# Substitutions in a minibinder against a NADAR family protein

The target is a NADAR family protein, possibly a single domain of it.

Target sequence: MQNAKVIDFFDGEWKYLSNFYGGPIIYNCLKYGTVEAAFQAQKTLLKNVQFEFTLMTAPQAKRAGRKVLLRRDWNEVKDKIMEDLVRLKFQIPKYREVLLSTGDAELVEGNWWKDTYWGVCAGIGHNKLGKILMKIRSELRRS

Starting binder sequence: QEPRLLNLEERLKLLDALKNGSDEAIREAIKIFANAKVGSDEEDELGYEIYKAYRRAVRKLRSR

In silico complex, binder last:
Amino acid sequence: MQNAKVIDFFDGEWKYLSNFYGGPIIYNCLKYGTVEAAFQAQKTLLKNVQFEFTLMTAPQAKRAGRKVLLRRDWNEVKDKIMEDLVRLKFQIPKYREVLLSTGDAELVEGNWWKDTYWGVCAGIGHNKLGKILMKIRSELRRS
Amino acid sequence: QEPRLLNLEERLKLLDALKNGSDEAIREAIKIFANAKVGSDEEDELGYEIYKAYRRAVRKLRSR
Repeated sequence: MQNAKVIDFFDGEWKYLSNFYGGPIIYNCLKYGTVEAAFQAQKTLLKNVQFEFTLMTAPQAKRAGRKVLLRRDWNEVKDKIMEDLVRLKFQIPKYREVLLSTGDAELVEGNWWKDTYWGVCAGIGHNKLGKILMKIRSELRRS
Repeated sequence: QEPRLLNLEERLKLLDALKNGSDEAIREAIKIFANAKVGSDEEDELGYEIYKAYRRAVRKLRSR
């Protein structure tokens, strides 16, 4: 039986756990406003297309990312890319402090837009973002 | 395959059921939430409100 605290929605005081908030993120010589913009840009290897994402808000980037012709290896690299981007974000002191302040809580990206890969919706999902966040929280404690 | 986005009338009925319904109406609303999209993205304000109501409704039923 688990008695652990759970943070299962990244809003309010926890909004900076969401890829939609917090930045900037410098990745491969481009400066993105958010993890979301950086992540969506990596769906292509074309630097000129990636540059367009540096000018976008997170919602704009998500919409634009649905239209990107995916690099052939996207499914093989997307998890590592997400982890690398999230790690960069949480090296920034104010976001690092938010993540560490979650203590030992289970972190779950609850959502209503049916993302069951990165998060959980209606009890279903792999919660890969939550797992990345907990991994990085552990790394930050040891550093 | 992506579930369909509920139209405005369906979303407003769902929100009302989650906030104001009997336990049975809430259980039915939870099933509807599980099988449909209630908002298009993270910035959909109605989707956000439905999700908050959903979370409260689920906690309410679990406390029984």

Every structure described here, and every gain, loss or lack of change in binding, is a computational estimate rather than a measurement.

## 1. G47M + Y54M

The first candidate changed the binder's third helix, where G47 grazed target W112 and Y54 lay against target A122. G47M + Y54M was predicted to be highly unfavorable for binding. The complex could not be modeled reliably, and either substitution might have been responsible. The starting design remained the incumbent.

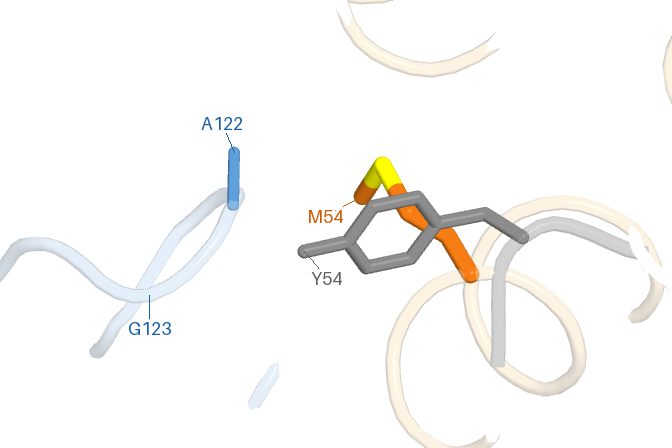
Y54M near target A122 and G123, with the old side chain gray, the new one orange and target residues blue. In every panel, a dashed line is a polar contact in that particular model; only those that persist from model to model count as bonds in the text.

## 2. Y54F

Y54F removed only the hydroxyl from the tyrosine beside target A122. When it was introduced into the incumbent, predicted binding declined, and it was dropped. The binder's position became uncertain. The hydroxyl may have mattered, although the contact with A122 did not explain why.

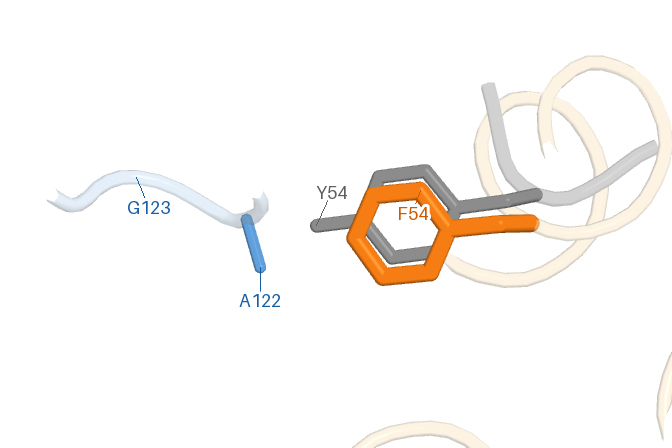
Y54F with target A122 and G123.

## 3. P3Y

P3Y replaced a proline in the binder's N-terminal loop that rested against target K114. Modeling suggested that the binder gained affinity, and this candidate became the incumbent. Y3 touched the same lysine, perhaps offering its long aliphatic chain a broader surface than proline had.

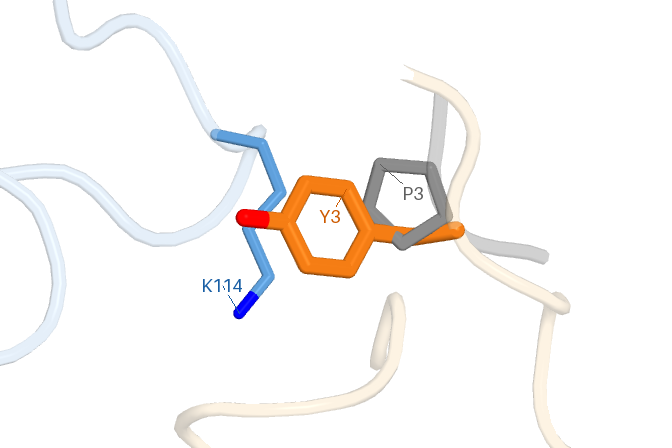
P3Y beside target K114.

## 4. Y51L

Binder Y51, in the third helix, contacted target F9, G110, N111 and W112 and hydrogen-bonded to the N111 backbone. The expectation from modeling was that Y51L greatly weakened binding, so it was set aside. No dependable binding mode emerged. Leucine is hydrophobic but shorter and not flat, and probably could not span the same patch.

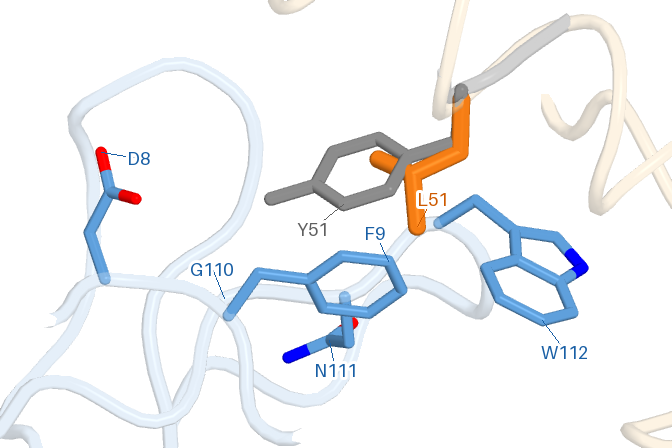
Y51L laid onto the earlier design's pose, with target D8, F9, G110, N111 and W112.

## 5. E42P + G47A

Binder loop residue E42 touched target F20, K62 and W113 and formed a salt bridge with K62, while G47 only brushed target W112. E42P + G47A was computed to be favorable for binding, and both joined the incumbent.

P42 kept the same neighbors without the salt bridge, A47 settled against W112, and binder F33 lost contact with target C121. Proline may have stiffened the loop, and alanine may have filled a small gap while steadying the helix, but their contributions could not be separated.

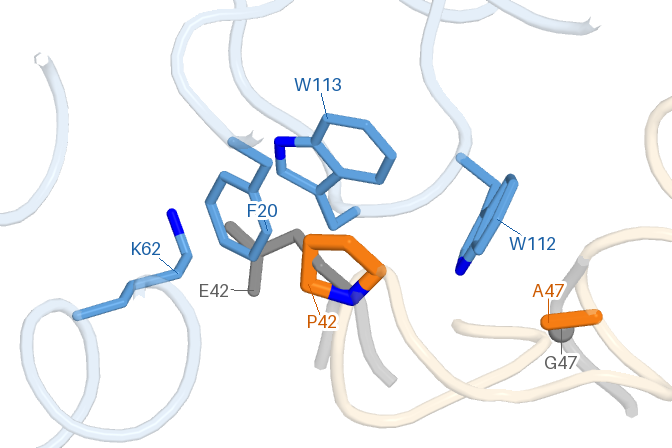
E42P + G47A with target F20, K62, W112 and W113.

## 6. A36N

Binder loop residue A36 hydrogen-bonded through its backbone to target K114. With A36N in place, predicted binding held about steady, and the incumbent was kept. N36 made the same bond, and binder Y54 regained a contact with target A122 that had faded. A backbone interaction needs no particular side chain, which likely explained the tolerance.

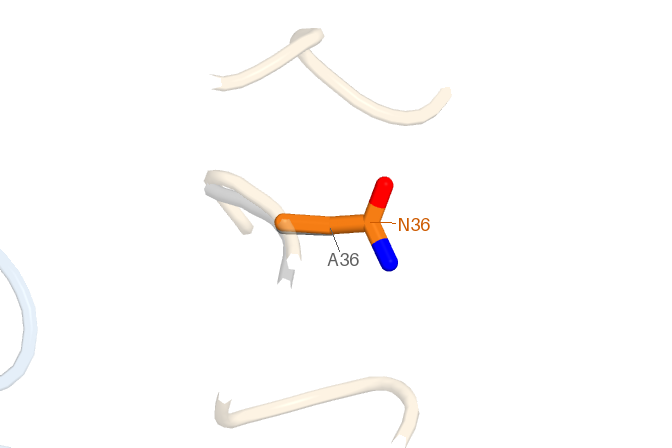
A36N, with no target residue close enough to be drawn.

## 7. A34Y + Y48P

In the binder's second helix, A34 made a backbone hydrogen bond to target K114. In the third, Y48 touched target F9, D11 and W112 and hydrogen-bonded to D11. Modeling suggested that, upon A34Y + Y48P, the binder lost much of its affinity, and neither was retained.

Y34 kept its bond and reached target A122, but P48 touched only W112. Binder F33 lost W112, P42 lost target K62, and Y51 lost its bond to target N111, despite new loop contacts with target F20 and K62. Proline, which disrupts helices, was the likelier cause, though it was not tested alone.

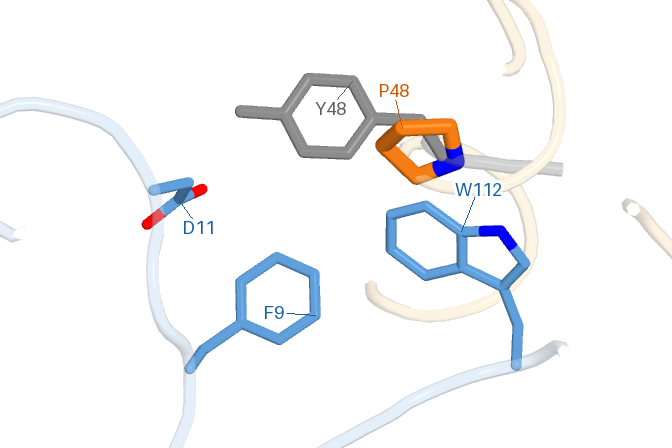
Y48P with target F9, D11 and W112.

## 8. R55Q

Binder R55, in the third helix, formed a salt bridge with target D8 and leaned on target F9. R55Q was expected to weaken binding and was not adopted. Q55 offered D8 only a neutral hydrogen bond and no longer reached F9, while binder P42 lost target K62. The shorter, uncharged side chain seemed a poorer partner for this site.

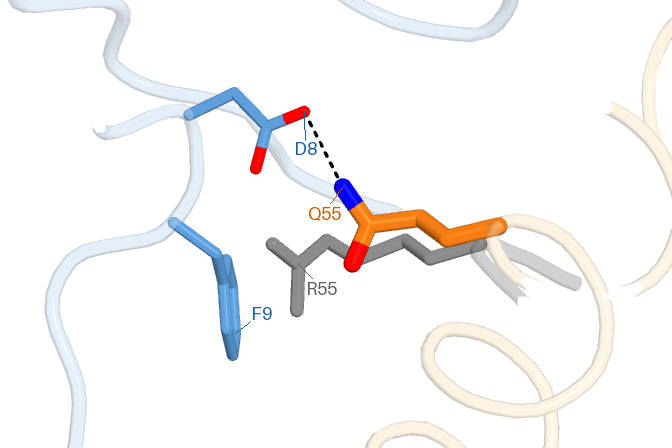
R55Q with target D8 and F9.

## 9. F33L

In the second helix, binder F33 contacted target W112 and A122, and its backbone hydrogen-bonded to target K114. F33L was predicted to be strongly unfavorable for binding, leaving the incumbent in place. The binder could not be docked with any certainty. Leucine could in principle make the same backbone bond, so the ring's size or shape probably mattered.

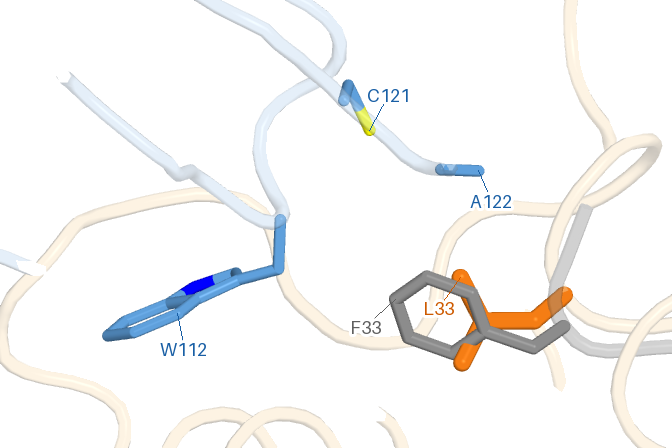
F33L with target W112, C121 and A122.

## 10. A47K + Y51W

Binder A47 sat against target W112, and Y51 covered target F9 and G110 through W112, bonding to the N111 backbone. When A47K + Y51W was introduced, predicted binding fell sharply, and the candidate was discarded. No trustworthy complex was obtained. Both substitutions added bulk near W112, so crowding by either or both was plausible.

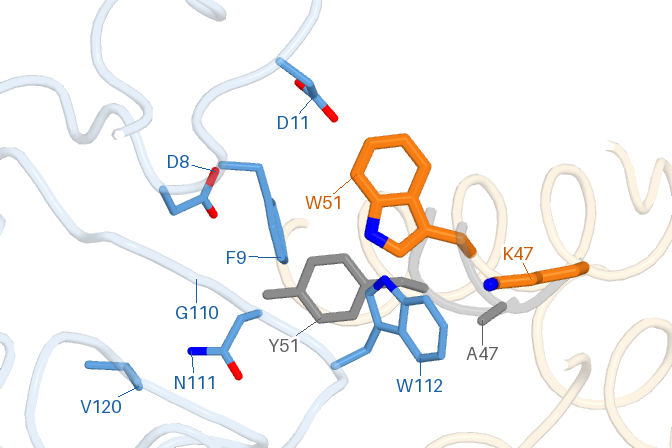
A47K + Y51W with target residues including F9, D11, N111 and W112.

## 11. R55K

R55K changed the kind of positive side chain at the binder position that paired with target D8 and touched target F9. Modeling suggested a loss of affinity, so arginine stayed.

K55 preserved the salt bridge but not the F9 contact. The binder's loop gained contacts with target F20 and K62, while P42 lost K62 and Y51 lost its bond to target N111. Charge alone was apparently insufficient, and arginine's reach and flat guanidinium group may have fitted better than either lysine or glutamine.

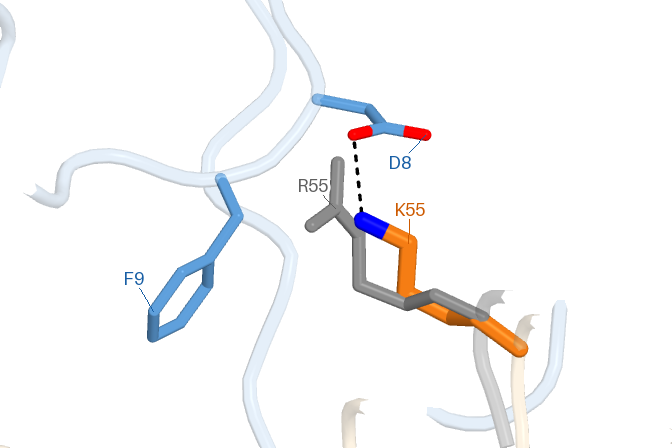
R55K with target D8 and F9.

## 12. K37P

Binder loop residue K37 made only glancing contact with target K114. The computed expectation was that K37P weakened binding, and it was not carried forward.

P37 lay against target W113 and K114, and binder V38, S40 and D41 gained interactions with target W112, K62 and F20, respectively. However, P42 lost K62, and the backbones of F33 and A36 released K114. Proline may have reshaped the loop at the expense of those hydrogen bonds.

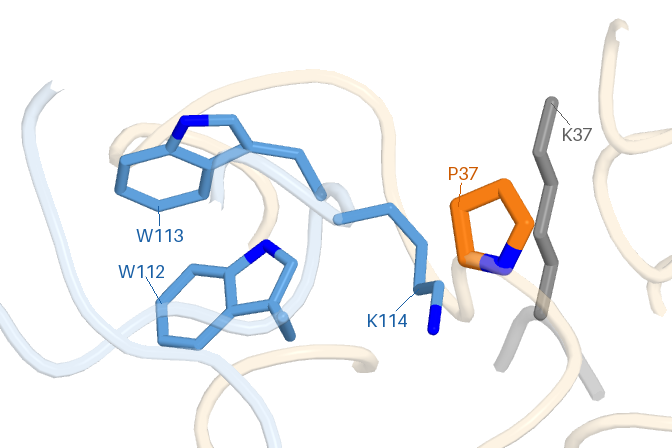
K37P with target W112, W113 and K114.

## 13. A34G + D41S

Binder A34 bonded through its backbone to target K114, and loop residue D41 lightly touched target R63 and W112. A34G + D41S was predicted to be unfavorable for binding, and the incumbent stood.

G34 kept its bond, S41 made a backbone hydrogen bond to W112, and binder E43 gained a salt bridge with R63. These contacts did not explain the decline. Glycine may have loosened the second helix, but its effect was not isolated.

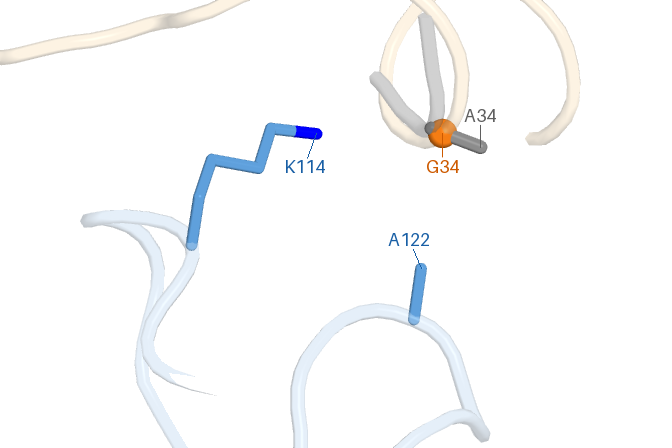
A34G with target K114 and A122.

## 14. Y51V

Y51V put a small, branched side chain where the binder's tyrosine spanned target F9, G110, N111 and W112. In the incumbent, it caused a steep decline in predicted binding and was rejected. The bound arrangement was left unresolved. Like leucine, valine probably covered too little of this surface, and it is also less suited to a helix.

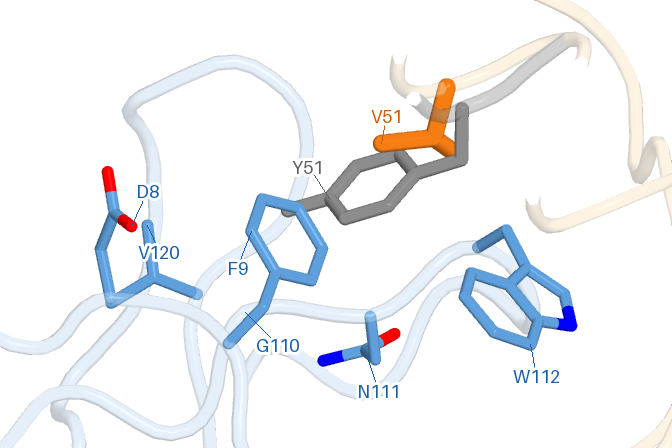
Y51V with target residues including F9, G110, N111 and W112.

## 15. Y54D

By this stage, binder Y54 only skimmed target A122. Modeling suggested that, upon Y54D, the binder lost a great deal of affinity, so tyrosine was kept. No reliable complex emerged, and so faint a contact could not explain the result. Together with Y54F, it hinted that the whole tyrosine mattered, perhaps in supporting the binder's own fold.

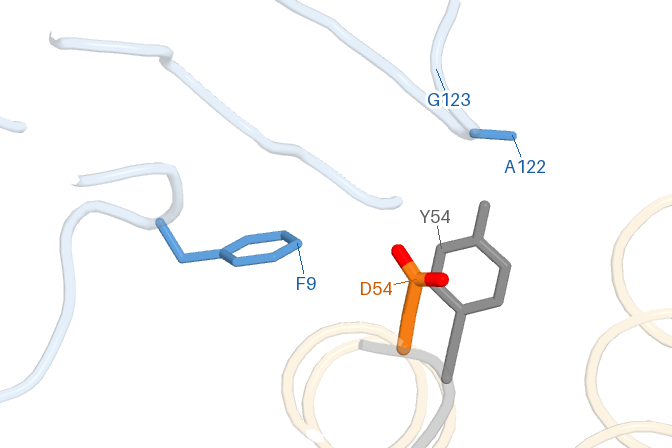
Y54D with target F9, A122 and G123.

## 16. F33G + R55E

Binder F33 touched target W112 and A122 and bonded through its backbone to K114, while binder R55 engaged target D8 and F9. F33G + R55E was expected to weaken binding severely and was abandoned. The binder had no well-defined placement. Removing the ring and putting a negative charge beside D8 could each have hurt, consistent with earlier single substitutions at both positions.

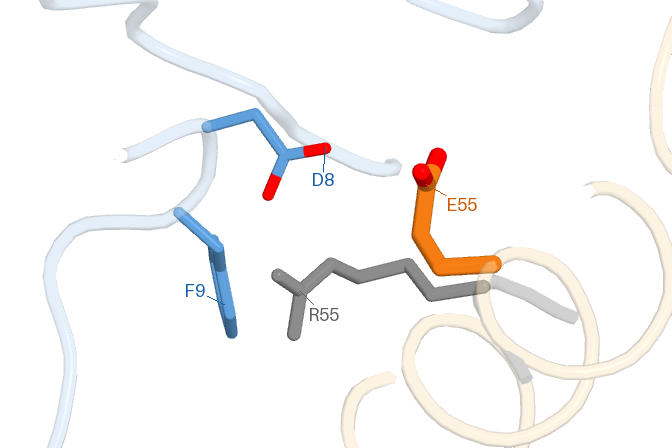
R55E laid onto the earlier design's pose, with target D8 and F9.

## 17. Y48K

Binder Y48 lay against target F9, D11 and W112, with a hydrogen bond to D11. Y48K was predicted to be favorable for binding and gave the new incumbent.

K48 still touched F9 and W112 but now formed a salt bridge with D11. Lysine likely suited this mixed surface because its hydrocarbon stem could rest on the rings while its charged tip met the aspartate.

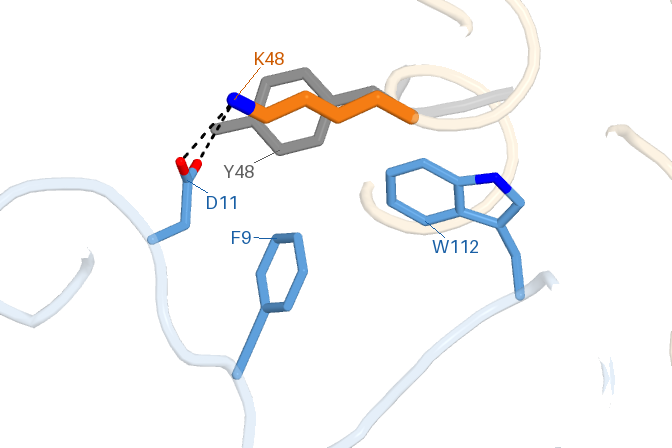
Y48K with target F9, D11 and W112.

## 18. F33Y + E43Q

Binder F33 contacted target W112 and A122 and made a backbone bond to K114, while loop residue E43 touched target P59. When F33Y + E43Q was introduced, predicted binding improved, and both passed into the incumbent.

Y33 retained only the backbone bond. Q43 hydrogen-bonded to the target's F20 backbone and nestled against F20, Y21 and P59. Binder K37, S40 and D41 gained interactions with target W113, K62 and F20, respectively, whereas Y51 lost its bond to target N111 and R55 lost target F9. Glutamine can donate a hydrogen bond where glutamate cannot, which may have helped seat the loop, but neither substitution was tested alone.

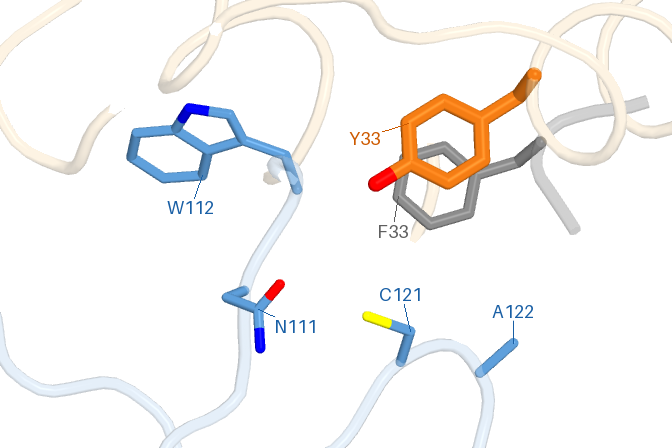
F33Y with target N111, W112, C121 and A122.

## 19. P42T + Q43W

In the binder's loop, P42 rested on target F20 and W113, and Q43 contacted target F20, Y21 and P59 while bonding to the F20 backbone. Modeling suggested a large loss of affinity upon P42T + Q43W, and the incumbent was retained. No credible binding mode was found. Threonine may have relaxed the loop, or tryptophan may have been too bulky for glutamine's site.

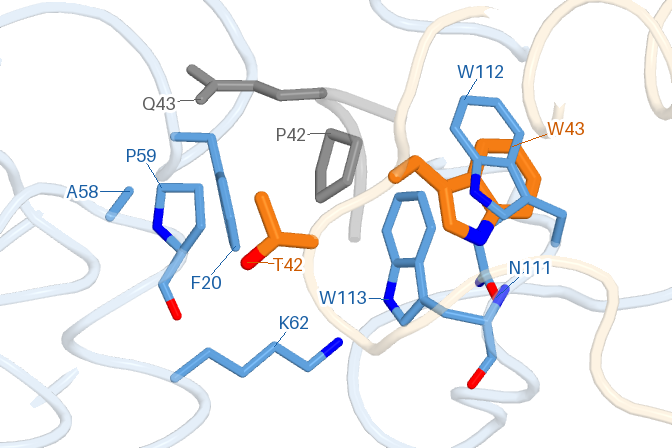
P42T + Q43W laid onto the earlier design's pose, with target residues including F20, P59, K62 and W113.

## The final design

The best design was candidate 18, carrying P3Y + F33Y + E42P + E43Q + G47A + Y48K. It was predicted to bind far better than the starting design, with a confidently modeled interface.

Final binder sequence: QEYRLLNLEERLKLLDALKNGSDEAIREAIKIYANAKVGSDPQDELAKEIYKAYRRAVRKLRSR

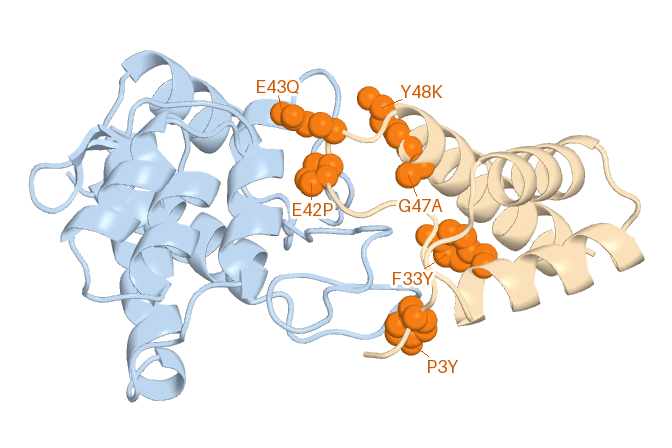
The whole final complex, with the target pale blue, the binder pale orange and side chains that differ from the start as orange spheres.

## What the predictions favored for this target

Against target F9 and G110 through W112, the predictions favored tyrosine at binder position 51, apparently more for its ring than for its hydrogen bond, which the final design lacked. Beside it, they favored positive side chains facing the target's aspartates: lysine at 48 for D11 and arginine at 55 for D8. Alanine at 47 fitted against W112, whereas both candidates with long side chains there fared badly, each alongside another substitution.

Target K114 was held by the backbones of binder residues 33, 34 and 36, with tyrosine preferred over proline at 3. Position 33 appeared to need an aromatic ring, while 36 accepted either alanine or asparagine. Near target F20, Y21, P59 and W113, the favored binder loop had proline at 42 and glutamine at 43, although each arrived as part of a pair.

The predictions argued against aliphatic replacements at binder positions 33 and 51, replacing R55, and replacing Y54 despite its scant contact with the target. Proline was disfavored at 37 and probably within the helix at 48. New contacts alone were a poor guide, since several candidates gained them and still lost predicted affinity.